User: How does a binder grip a surface crowded with acidic side chains, with a few basic and nonpolar ones among them? The target is the Veg protein from Actinomycetota, and the binder is a nanobody, numbered sequentially rather than by an antibody scheme.

Target: MKVNVLQRIREDLKECLGEKLKVRANKGRKVVVENMAVLEETYPHVFVVRVDAKTAPGQRISYSYTDIITKTVELSKPDSEEDMFVWLSS

Starting nanobody: QVQLQESGGGLVQPGGSLRLSCAASGSISSVYSMGWYRQTPGNQRELVATITSDGDTTYADSLKGRFTISRENAENTVYLQMNSLKPEDTAIYYCKYLMRDRDGGPKGYWGQGTQVTVSS

The two are predicted to dock like this:
């Protein structure tokens, strides 16, 4: 991809390394799971969070940057409810 | 722009304490979090601690209990209290503010770093 949305998402996420984020994962049309997680790593195609879930503390989950585009996963700051990628919406 | 200036670093003996300060100046708005990272030569910067604008804190697992992050709302200052220092804590410590930029994405602003050296 040339100048592209995926590269911008990756660059934005690199700014958030170590930050606590609200992760909203869409399991289906009516099933949405929200967890607090810390962004631990960014790789060329995926990023890794460590969820602070009560039932499985310390679980690491990876998502692709494409998952942000398809809204399979949505990332927001805990205190604003605003999507981390305001430029991407609407 | 935003400018961050760290202070409080230095040389300390094992078991000692230091308090780092980070003062922010310039156009500060839409702050999501403030924090401290550290880096040793040849390695990536690693998280030490963050504090959100609402006061929620996060610490690296290996450092929990020895370091405390705090902030002052009115002065845009963040602190890192470091106790029971060990030689492996030797690093350059960086202050970071995470804010929303004008393009609608997250933007991290970094200080120039302050050296902390723990040696007998």
């Amino acid at each position: 991809m040339k100048v592209n949305v995926l590269q911008r998402i990756r660059e934005d996420l690199k700014e958030c390394l170590g930050e606590k984020l609200k992760v909203r994962a869409n399991k289906g049309r009516k099933v949405v799971v929200e967890n607090m997680a810390v962004l631990e790593e960014t790789y060329p195609h995926v990023f890794v969070v460590r969820v602070d879930a009560k039932t499985a503390p310390g679980q690491r989950i990876s998502y692709s940057y494409t998952d942000i585009i398809t809204k399979t996963v949505e990332l927001s700051k805990p205190d604003s409810e605003e999507d981390m990628f305001v430029w991407l919406s609407s | 722009q935003v400018q961050l200036q760290e202070s409080g670093g230095g040389l300390v003996q094992p078991g000692g304490s230091l308090r780092l300060s980070c003062a922010a100046s310039g156009s500060i708005s839409s702050v999501y979090s403030m924090g401290w990272y550290r880096q040793t030569p040849g390695n990536q910067r690693e998280l030490v601690a963050t504090i959100t604008s609402d006061g929620d804190t996060t610490y690296a697992d290996s450092l929990k209990g020895r370091f405390t992050i705090s902030r002052e709302n009115a002065e845009n200052t963040v602190y890192l209290q470091m106790n029971s220092l060990k030689p492996e804590d030797t690093a350059i410590y960086y202050c970071k503010y995470l804010m929303r930029d004008r393009d609608g994405g997250p933007k991290g602003y970094w200080g120039q770093g302050t050296q902390v050296t723990v040696s007998s």

Advisor: It has to compensate charged groups for the water they lose, while fitting the surface between them. Every structure and outcome here is predicted, and none comes from measurement. Each design is compared with the parent, meaning the best design so far.

User: In the binder's CDR3, P106 rests against target D12, C16 and M84. Does the P106L design retain less affinity than the start?

Advisor: No, it is predicted to hold more, and becomes the parent. Leucine packs against target C16 alone. Elsewhere, binder S53 switches its hydrogen bond from target D79 to K77, D54 gains one to target S80, and G104 loses its backbone bond to target V86. Removing proline's constraint may let the binder settle differently.

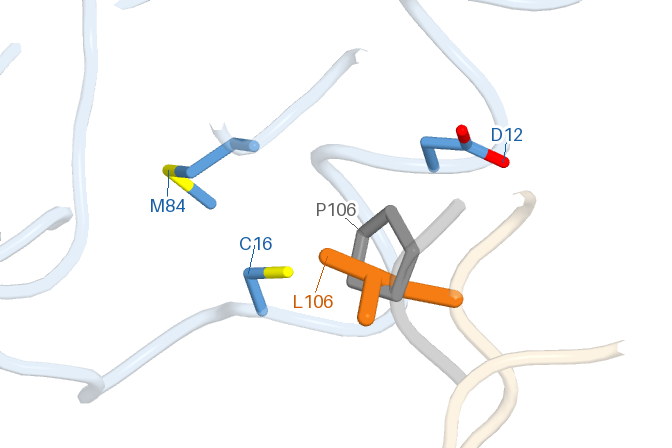
P106L beside target D12, C16 and M84, with the old side chain gray, the new one orange and target residues blue. These views use one predicted model apiece and draw its polar contacts as dashes; only those that persist from model to model count as bonds in the text.

User: In CDR3, R100 forms a salt bridge with target E82, bonds to the backbone of D83 and M84, and lies against V86. Binder D103 grazes target R8 and W87, and K107 grazes target E15. How would you describe the impact of R100Q, D103E and K107H?

Advisor: Strongly negative, by prediction. No reliable bound arrangement emerges. Losing arginine's network is a plausible cause, though three residues change together.

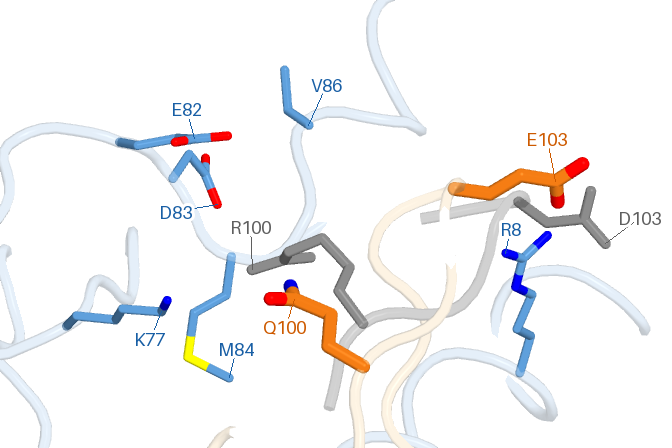
R100Q and D103E with target R8, E82, D83, M84 and V86.

User: In CDR1, Y32 leans on target K77 and S33 hydrogen-bonds to target E19, while CDR3's L98 covers target E15, C16 and E19. Are Y32F, S33Y and L98Y likely to hurt the interaction?

Advisor: Yes, they are predicted to hurt it badly, and the binder cannot be placed with confidence. Two new tyrosines may overcrowd the area around target E19.

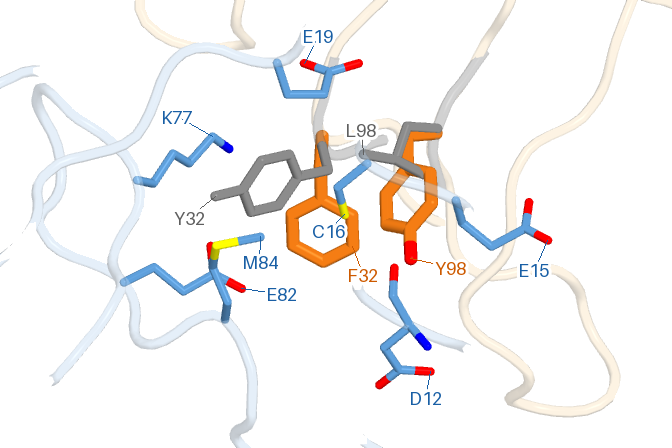
L98Y and Y32F, laid onto the parent's pose, near target E15, C16, E19 and K77.

User: Binder K96, in CDR3, bonds to the target's E15 backbone and pairs with its E19. What is the expected affinity change for K96R?

Advisor: None to speak of, so the parent stays. Arginine keeps the backbone bond and moves the salt bridge to target E15. Binder T57 and T58 gain bonds to target K20, while Y37 loses one to target L17, so the changes may cancel.

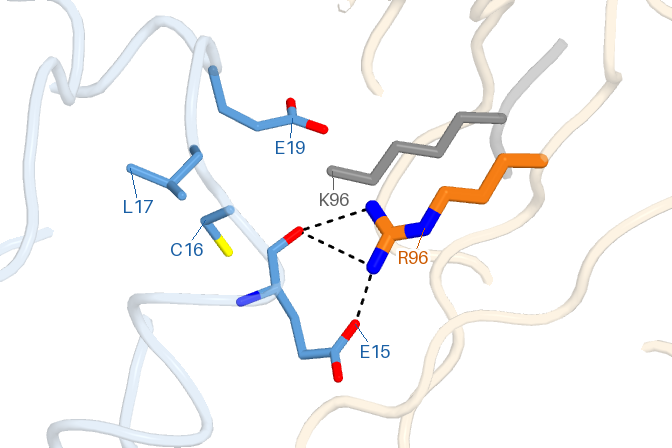
K96R with target E15, C16, L17 and E19.

User: Binder Y32 sits on target K77, and R100 holds target E82, D83, M84 and V86. Explain briefly how Y32R with R100M changes binding.

Advisor: The pair sharply erodes predicted binding, leaving no trustworthy pose. Methionine cannot reproduce arginine's polar bonds, and the new arginine may repel target K77. Either could be responsible.

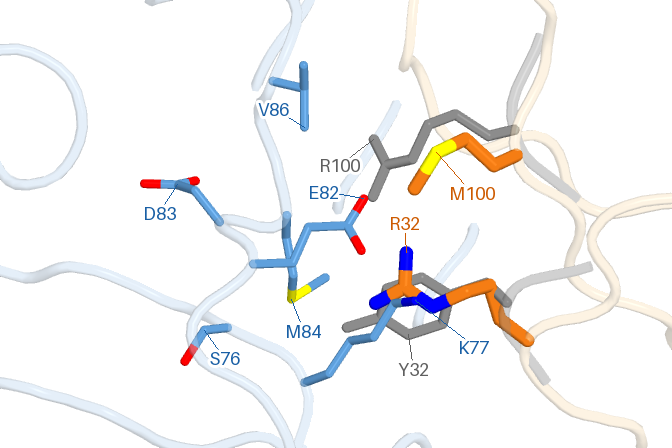
Y32R and R100M with target K77, E82, D83, M84 and V86.

User: Besides that R100 network, binder G104 skims target R8, M84, V86 and W87, and L106 touches target C16. Do R100H, G104I and L106I make the binder stickier?

Advisor: No, far less sticky in the prediction. I104 makes a backbone bond to target R8, and I106 meets target D12 and C16. H100 holds only target M84, and the missing salt bridge may contribute to the loss.

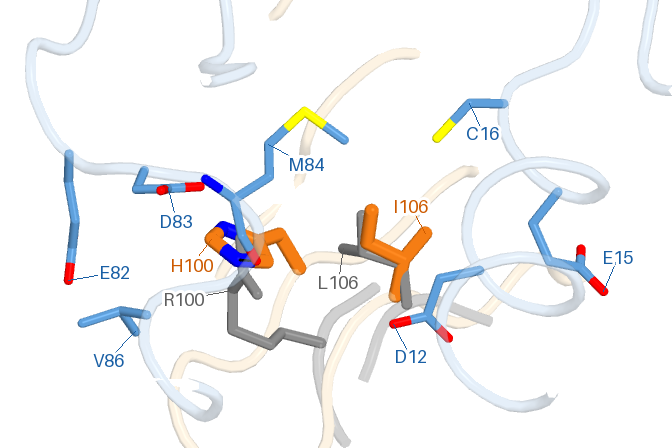
L106I and R100H with target D12, C16, E82 and M84.

User: Binder K107 only brushes target E15. Does the K107R design retain less affinity than the parent?

Advisor: No, it is predicted to retain about the same, and is not kept. Arginine also just brushes target E15, which suggests a peripheral position.

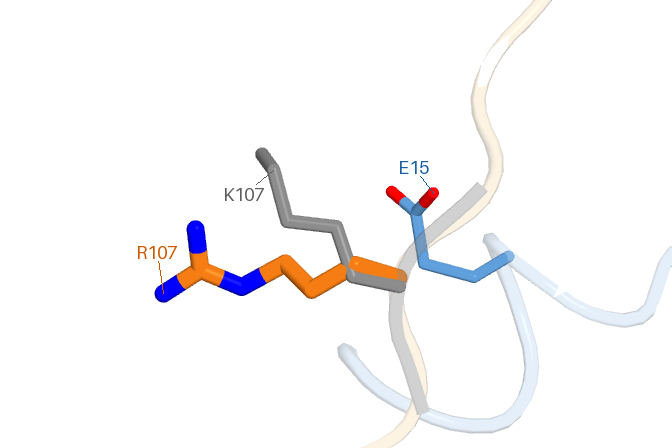
K107R beside target E15.

User: Binder L106 rests on target C16. How would you describe the impact of L106K?

Advisor: The computed impact is strongly negative. Lysine reaches target C16 and M84, but binder R100 loses its bonds to the target's D83 and M84 backbone and ends up near the positive target K77. A charge on this nonpolar patch probably disturbs the loop's fit.

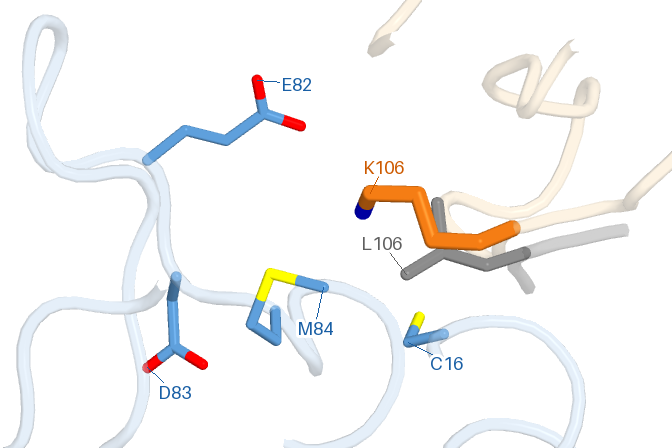
L106K with target C16, E82, D83 and M84.

User: CDR2's D54 touches target D79 and bonds to S80, while CDR3's G105 hardly reaches target R8, D12 and W87. Are D54E and G105S likely to hurt?

Advisor: No, they are predicted to help, and this design becomes the parent. E54 forms a salt bridge with target K77 and touches S80, despite nearing the acidic E82. S105 hydrogen-bonds to target R8 and D12. The longer acid, the added hydroxyl or both could explain the gain.

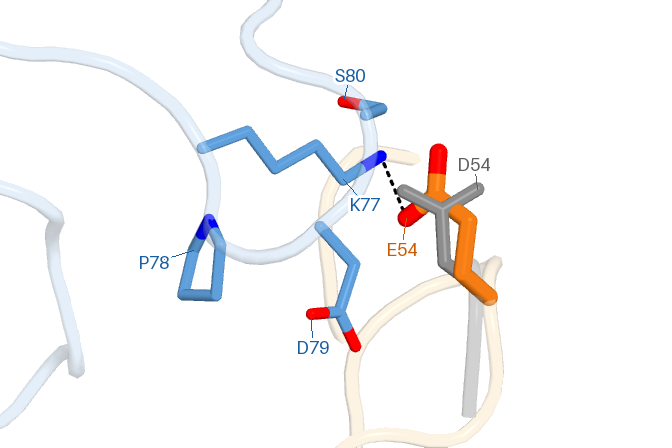
D54E with target K77, P78, D79 and S80.

User: Binder Y32 now has a backbone hydrogen bond to target K77 as well as lying against it. What affinity change is expected for Y32I?

Advisor: Essentially none, so tyrosine stays. Isoleucine keeps the packing without that bond, suggesting that this contact needs no aromatic ring.

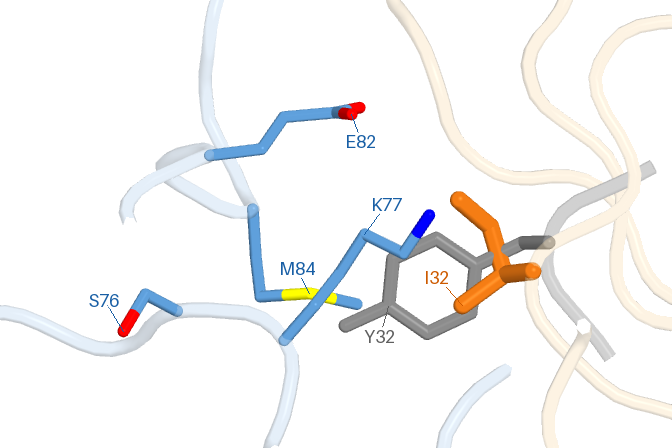
Y32I with target S76, K77, E82 and M84.

User: CDR2's D56 pairs with target K20 but lies near the acidic D79. Binder D103 has a backbone bond to target R8, and L106 touches target C16. How do D56E, D103S and L106F change binding?

Advisor: They boost predicted binding, and all three carry forward. E56 keeps its salt bridge, adds target P78 and no longer crowds D79. S103 bonds to target R8 through both backbone and side chain. F106 spreads over target D12, E15, C16 and M84, with a backbone bond to D12. Less repulsion, the serine's bond and broader packing may each contribute.

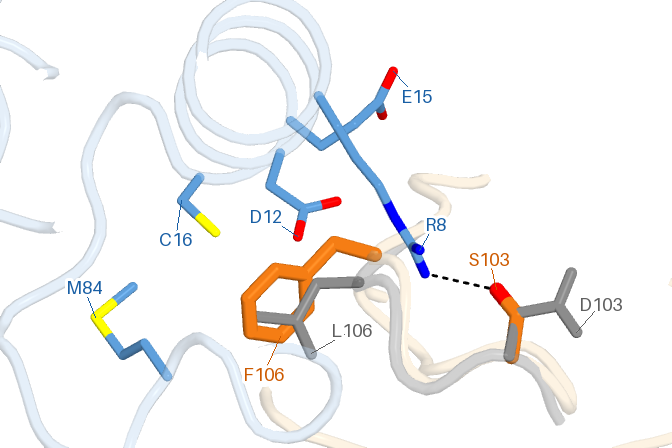
L106F and D103S with target R8, D12, E15, C16 and M84.

User: In CDR2, T52 touches target K77 and bonds to D79, S53 bonds to target K77, and T58 meets target K20. Do T52Y, S53Q and T58Y make the binder stickier?

Advisor: No, less sticky as modelled. Y52 lies against target K77 and P78, and Y58 against target K20, but Q53 finds no lasting partner and binder E56 loses its salt bridge. Larger residues seem to fit this polar network poorly.

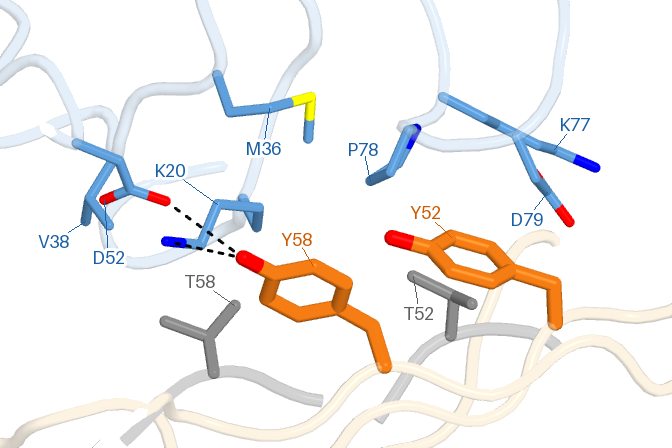
T52Y and T58Y with target K20, K77, P78 and D79.

User: Binder S33 bonds to target E19, and L98 covers target E15, C16 and E19. Does a design with S33R and L98V retain less affinity?

Advisor: Yes, it is predicted to retain less. R33 gains a salt bridge with target E19 and a bond to the E15 backbone, but V98 scarcely reaches target E15, and binder Y37 and E56 lose polar contacts. The new charge pair apparently cannot repay those losses.

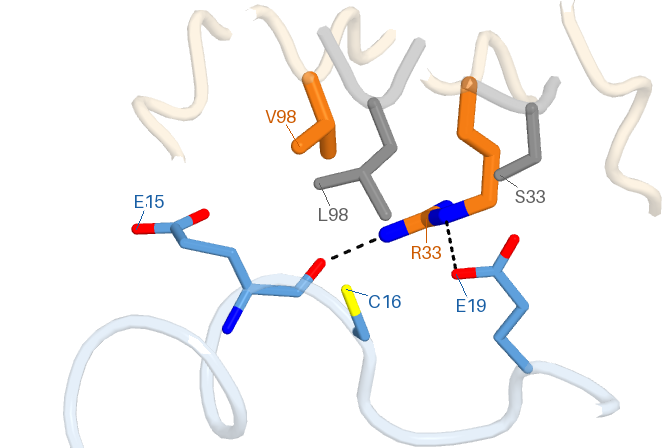
S33R and L98V with target E15, C16 and E19.

User: Binder T52 contacts target K77 and D79, while S103 and S105 both bond to target R8. What is the impact of T52D, S103E and S105G?

Advisor: Negative, the prediction suggests. Binder D52 still touches target K77, but all three positions lose their hydrogen bonds, and binder E54 loses its salt bridge. Neither new acid pairs with its basic neighbour, so hydroxyl placement may matter more than charge here.

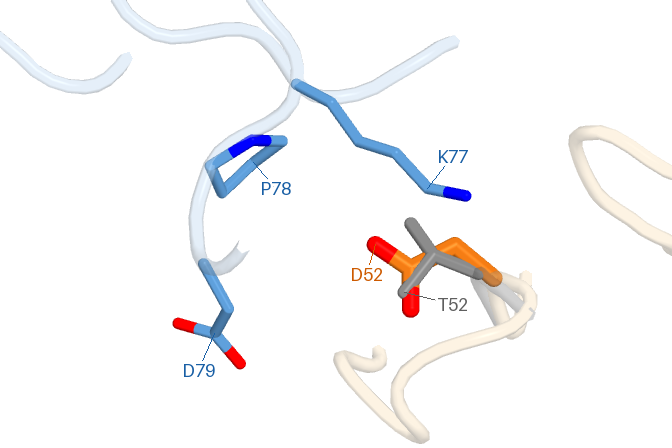
T52D with target K77, P78 and D79.

User: Binder T52 has those same contacts, and F106 covers target D12, E15, C16 and M84. Are T52E and F106W likely to hurt?

Advisor: Yes, they are expected to hurt. W106 adds a bond to the target's M84 backbone but gives up E15. E52 touches target P78 and approaches D79, and three polar links to target K77 disappear. Repulsion between the acids is plausible, so tryptophan cannot be judged separately.

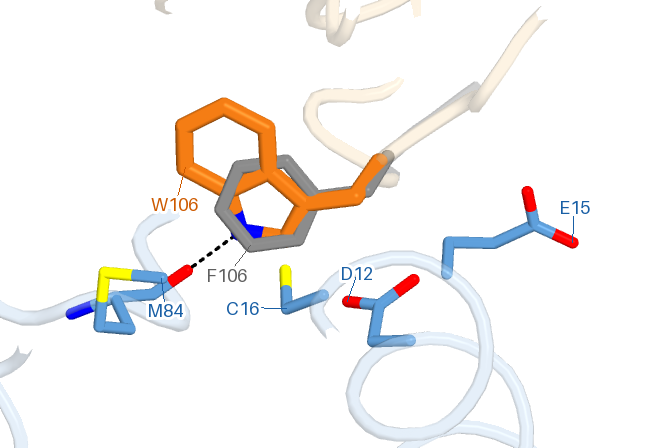
F106W with target D12, E15, C16 and M84.

User: Returning to binder S33 on target E19, and L98 on target E15, C16 and E19, do S33L and L98V make the binder stickier?

Advisor: No, it is predicted to be far less sticky, with no dependable pose. The earlier L98V design, with arginine at 33, suffers less, which suggests that target E19 needs a polar partner there.

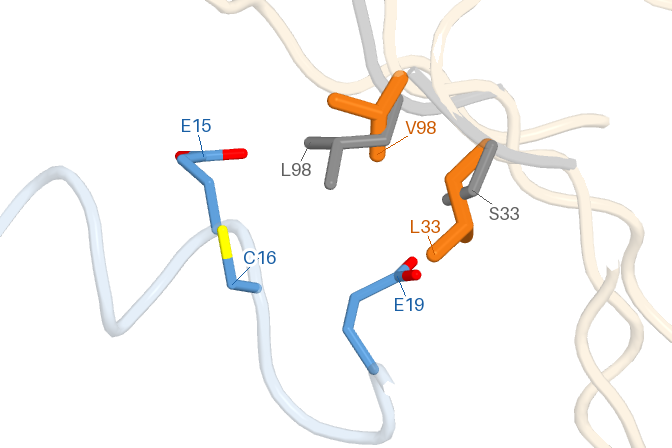
L98V and S33L, laid onto the parent's pose, near target E15, C16 and E19.

User: Binder E54 and E56 pair with target K77 and K20, and F106 covers the patch around target C16. Does a design with E54P, E56D and F106P retain less affinity?

Advisor: Yes, far less by prediction. Both salt bridges vanish: P54 merely touches target D79, and D56 sits near that same acid. P106 contacts target D12, C16 and M84 but misses E15. Weakening two loops together probably explains the size of the drop.

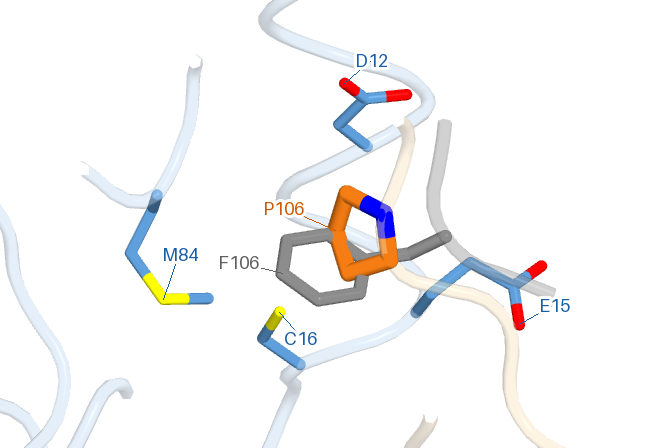
F106P with target D12, E15, C16 and M84.

User: Binder E54 bridges to target K77 while lying against D79. How would you describe the impact of E54D alone?

Advisor: Negligible, as computed, so the parent stays. Aspartate makes the same contacts, suggesting that glutamate's extra length is unnecessary in this setting.

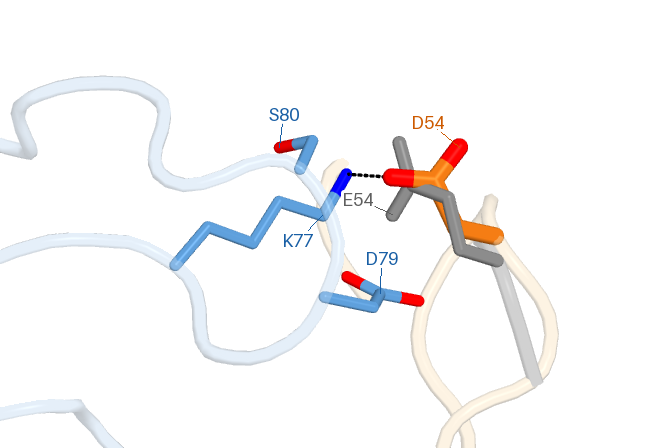
E54D with target K77, D79 and S80.

User: Binder S53 bonds to target K77, and R100 still holds target E82, D83, M84 and V86. Are S53T and R100H likely to hurt?

Advisor: Yes, predicted binding weakens. T53 preserves its bond, whereas H100 only grazes target M84, making the loss of arginine the likelier cause.

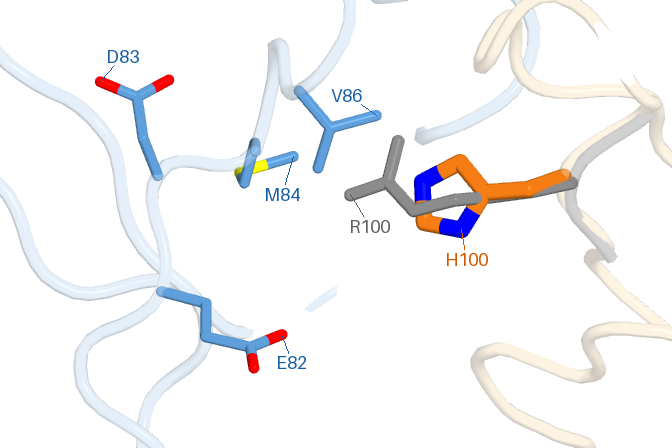
R100H with target E82, D83, M84 and V86.

User: Which design is best overall?

Advisor: The one carrying D54E, D56E, D103S, G105S and P106F. It is predicted to bind far better than the start, with a confidently modelled interface.

Its sequence: QVQLQESGGGLVQPGGSLRLSCAASGSISSVYSMGWYRQTPGNQRELVATITSEGETTYADSLKGRFTISRENAENTVYLQMNSLKPEDTAIYYCKYLMRDRSGSFKGYWGQGTQVTVSS

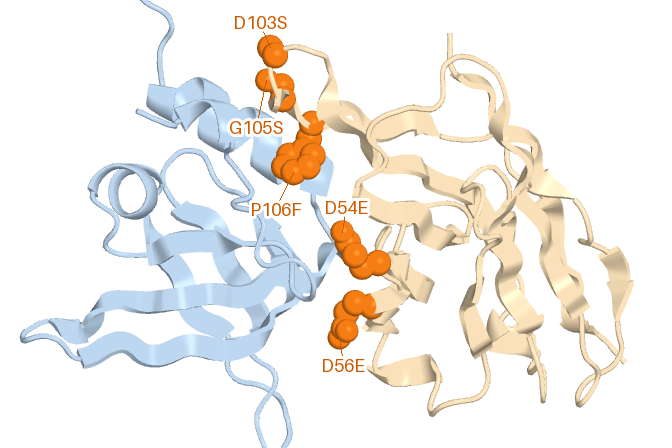
The whole final complex, with the target pale blue, the binder pale orange and side chains that differ from the start as orange spheres.

User: What does this target want from a binder?

Advisor: In CDR3, the predictions favor arginine at 100, reaching target E82 and the adjoining backbone. Every design replacing it fares worse, although none changes it alone. They favor leucine or phenylalanine at 106, over target C16, and leucine at 98. Serines at 103 and 105 suit target R8, though their separate contributions are unknown.

In the other loops, they favor serine at 33 facing target E19, small hydroxyl residues at 52 and 53, either acid at 54 for target K77, and glutamate at 56 for target K20. The binder's framework adds Y37 and L47 against target L17 and G18. Isoleucine at 32 and arginine at 96 or 107 are tolerated without gain.

The predictions argue against lysine at 106 and, from combined replacements, against bulk at 33, valine or tyrosine at 98, and acids or tyrosine at 52. On this charged surface, they favor charges that reach a partner without displacing the packing and hydrogen bonds around them.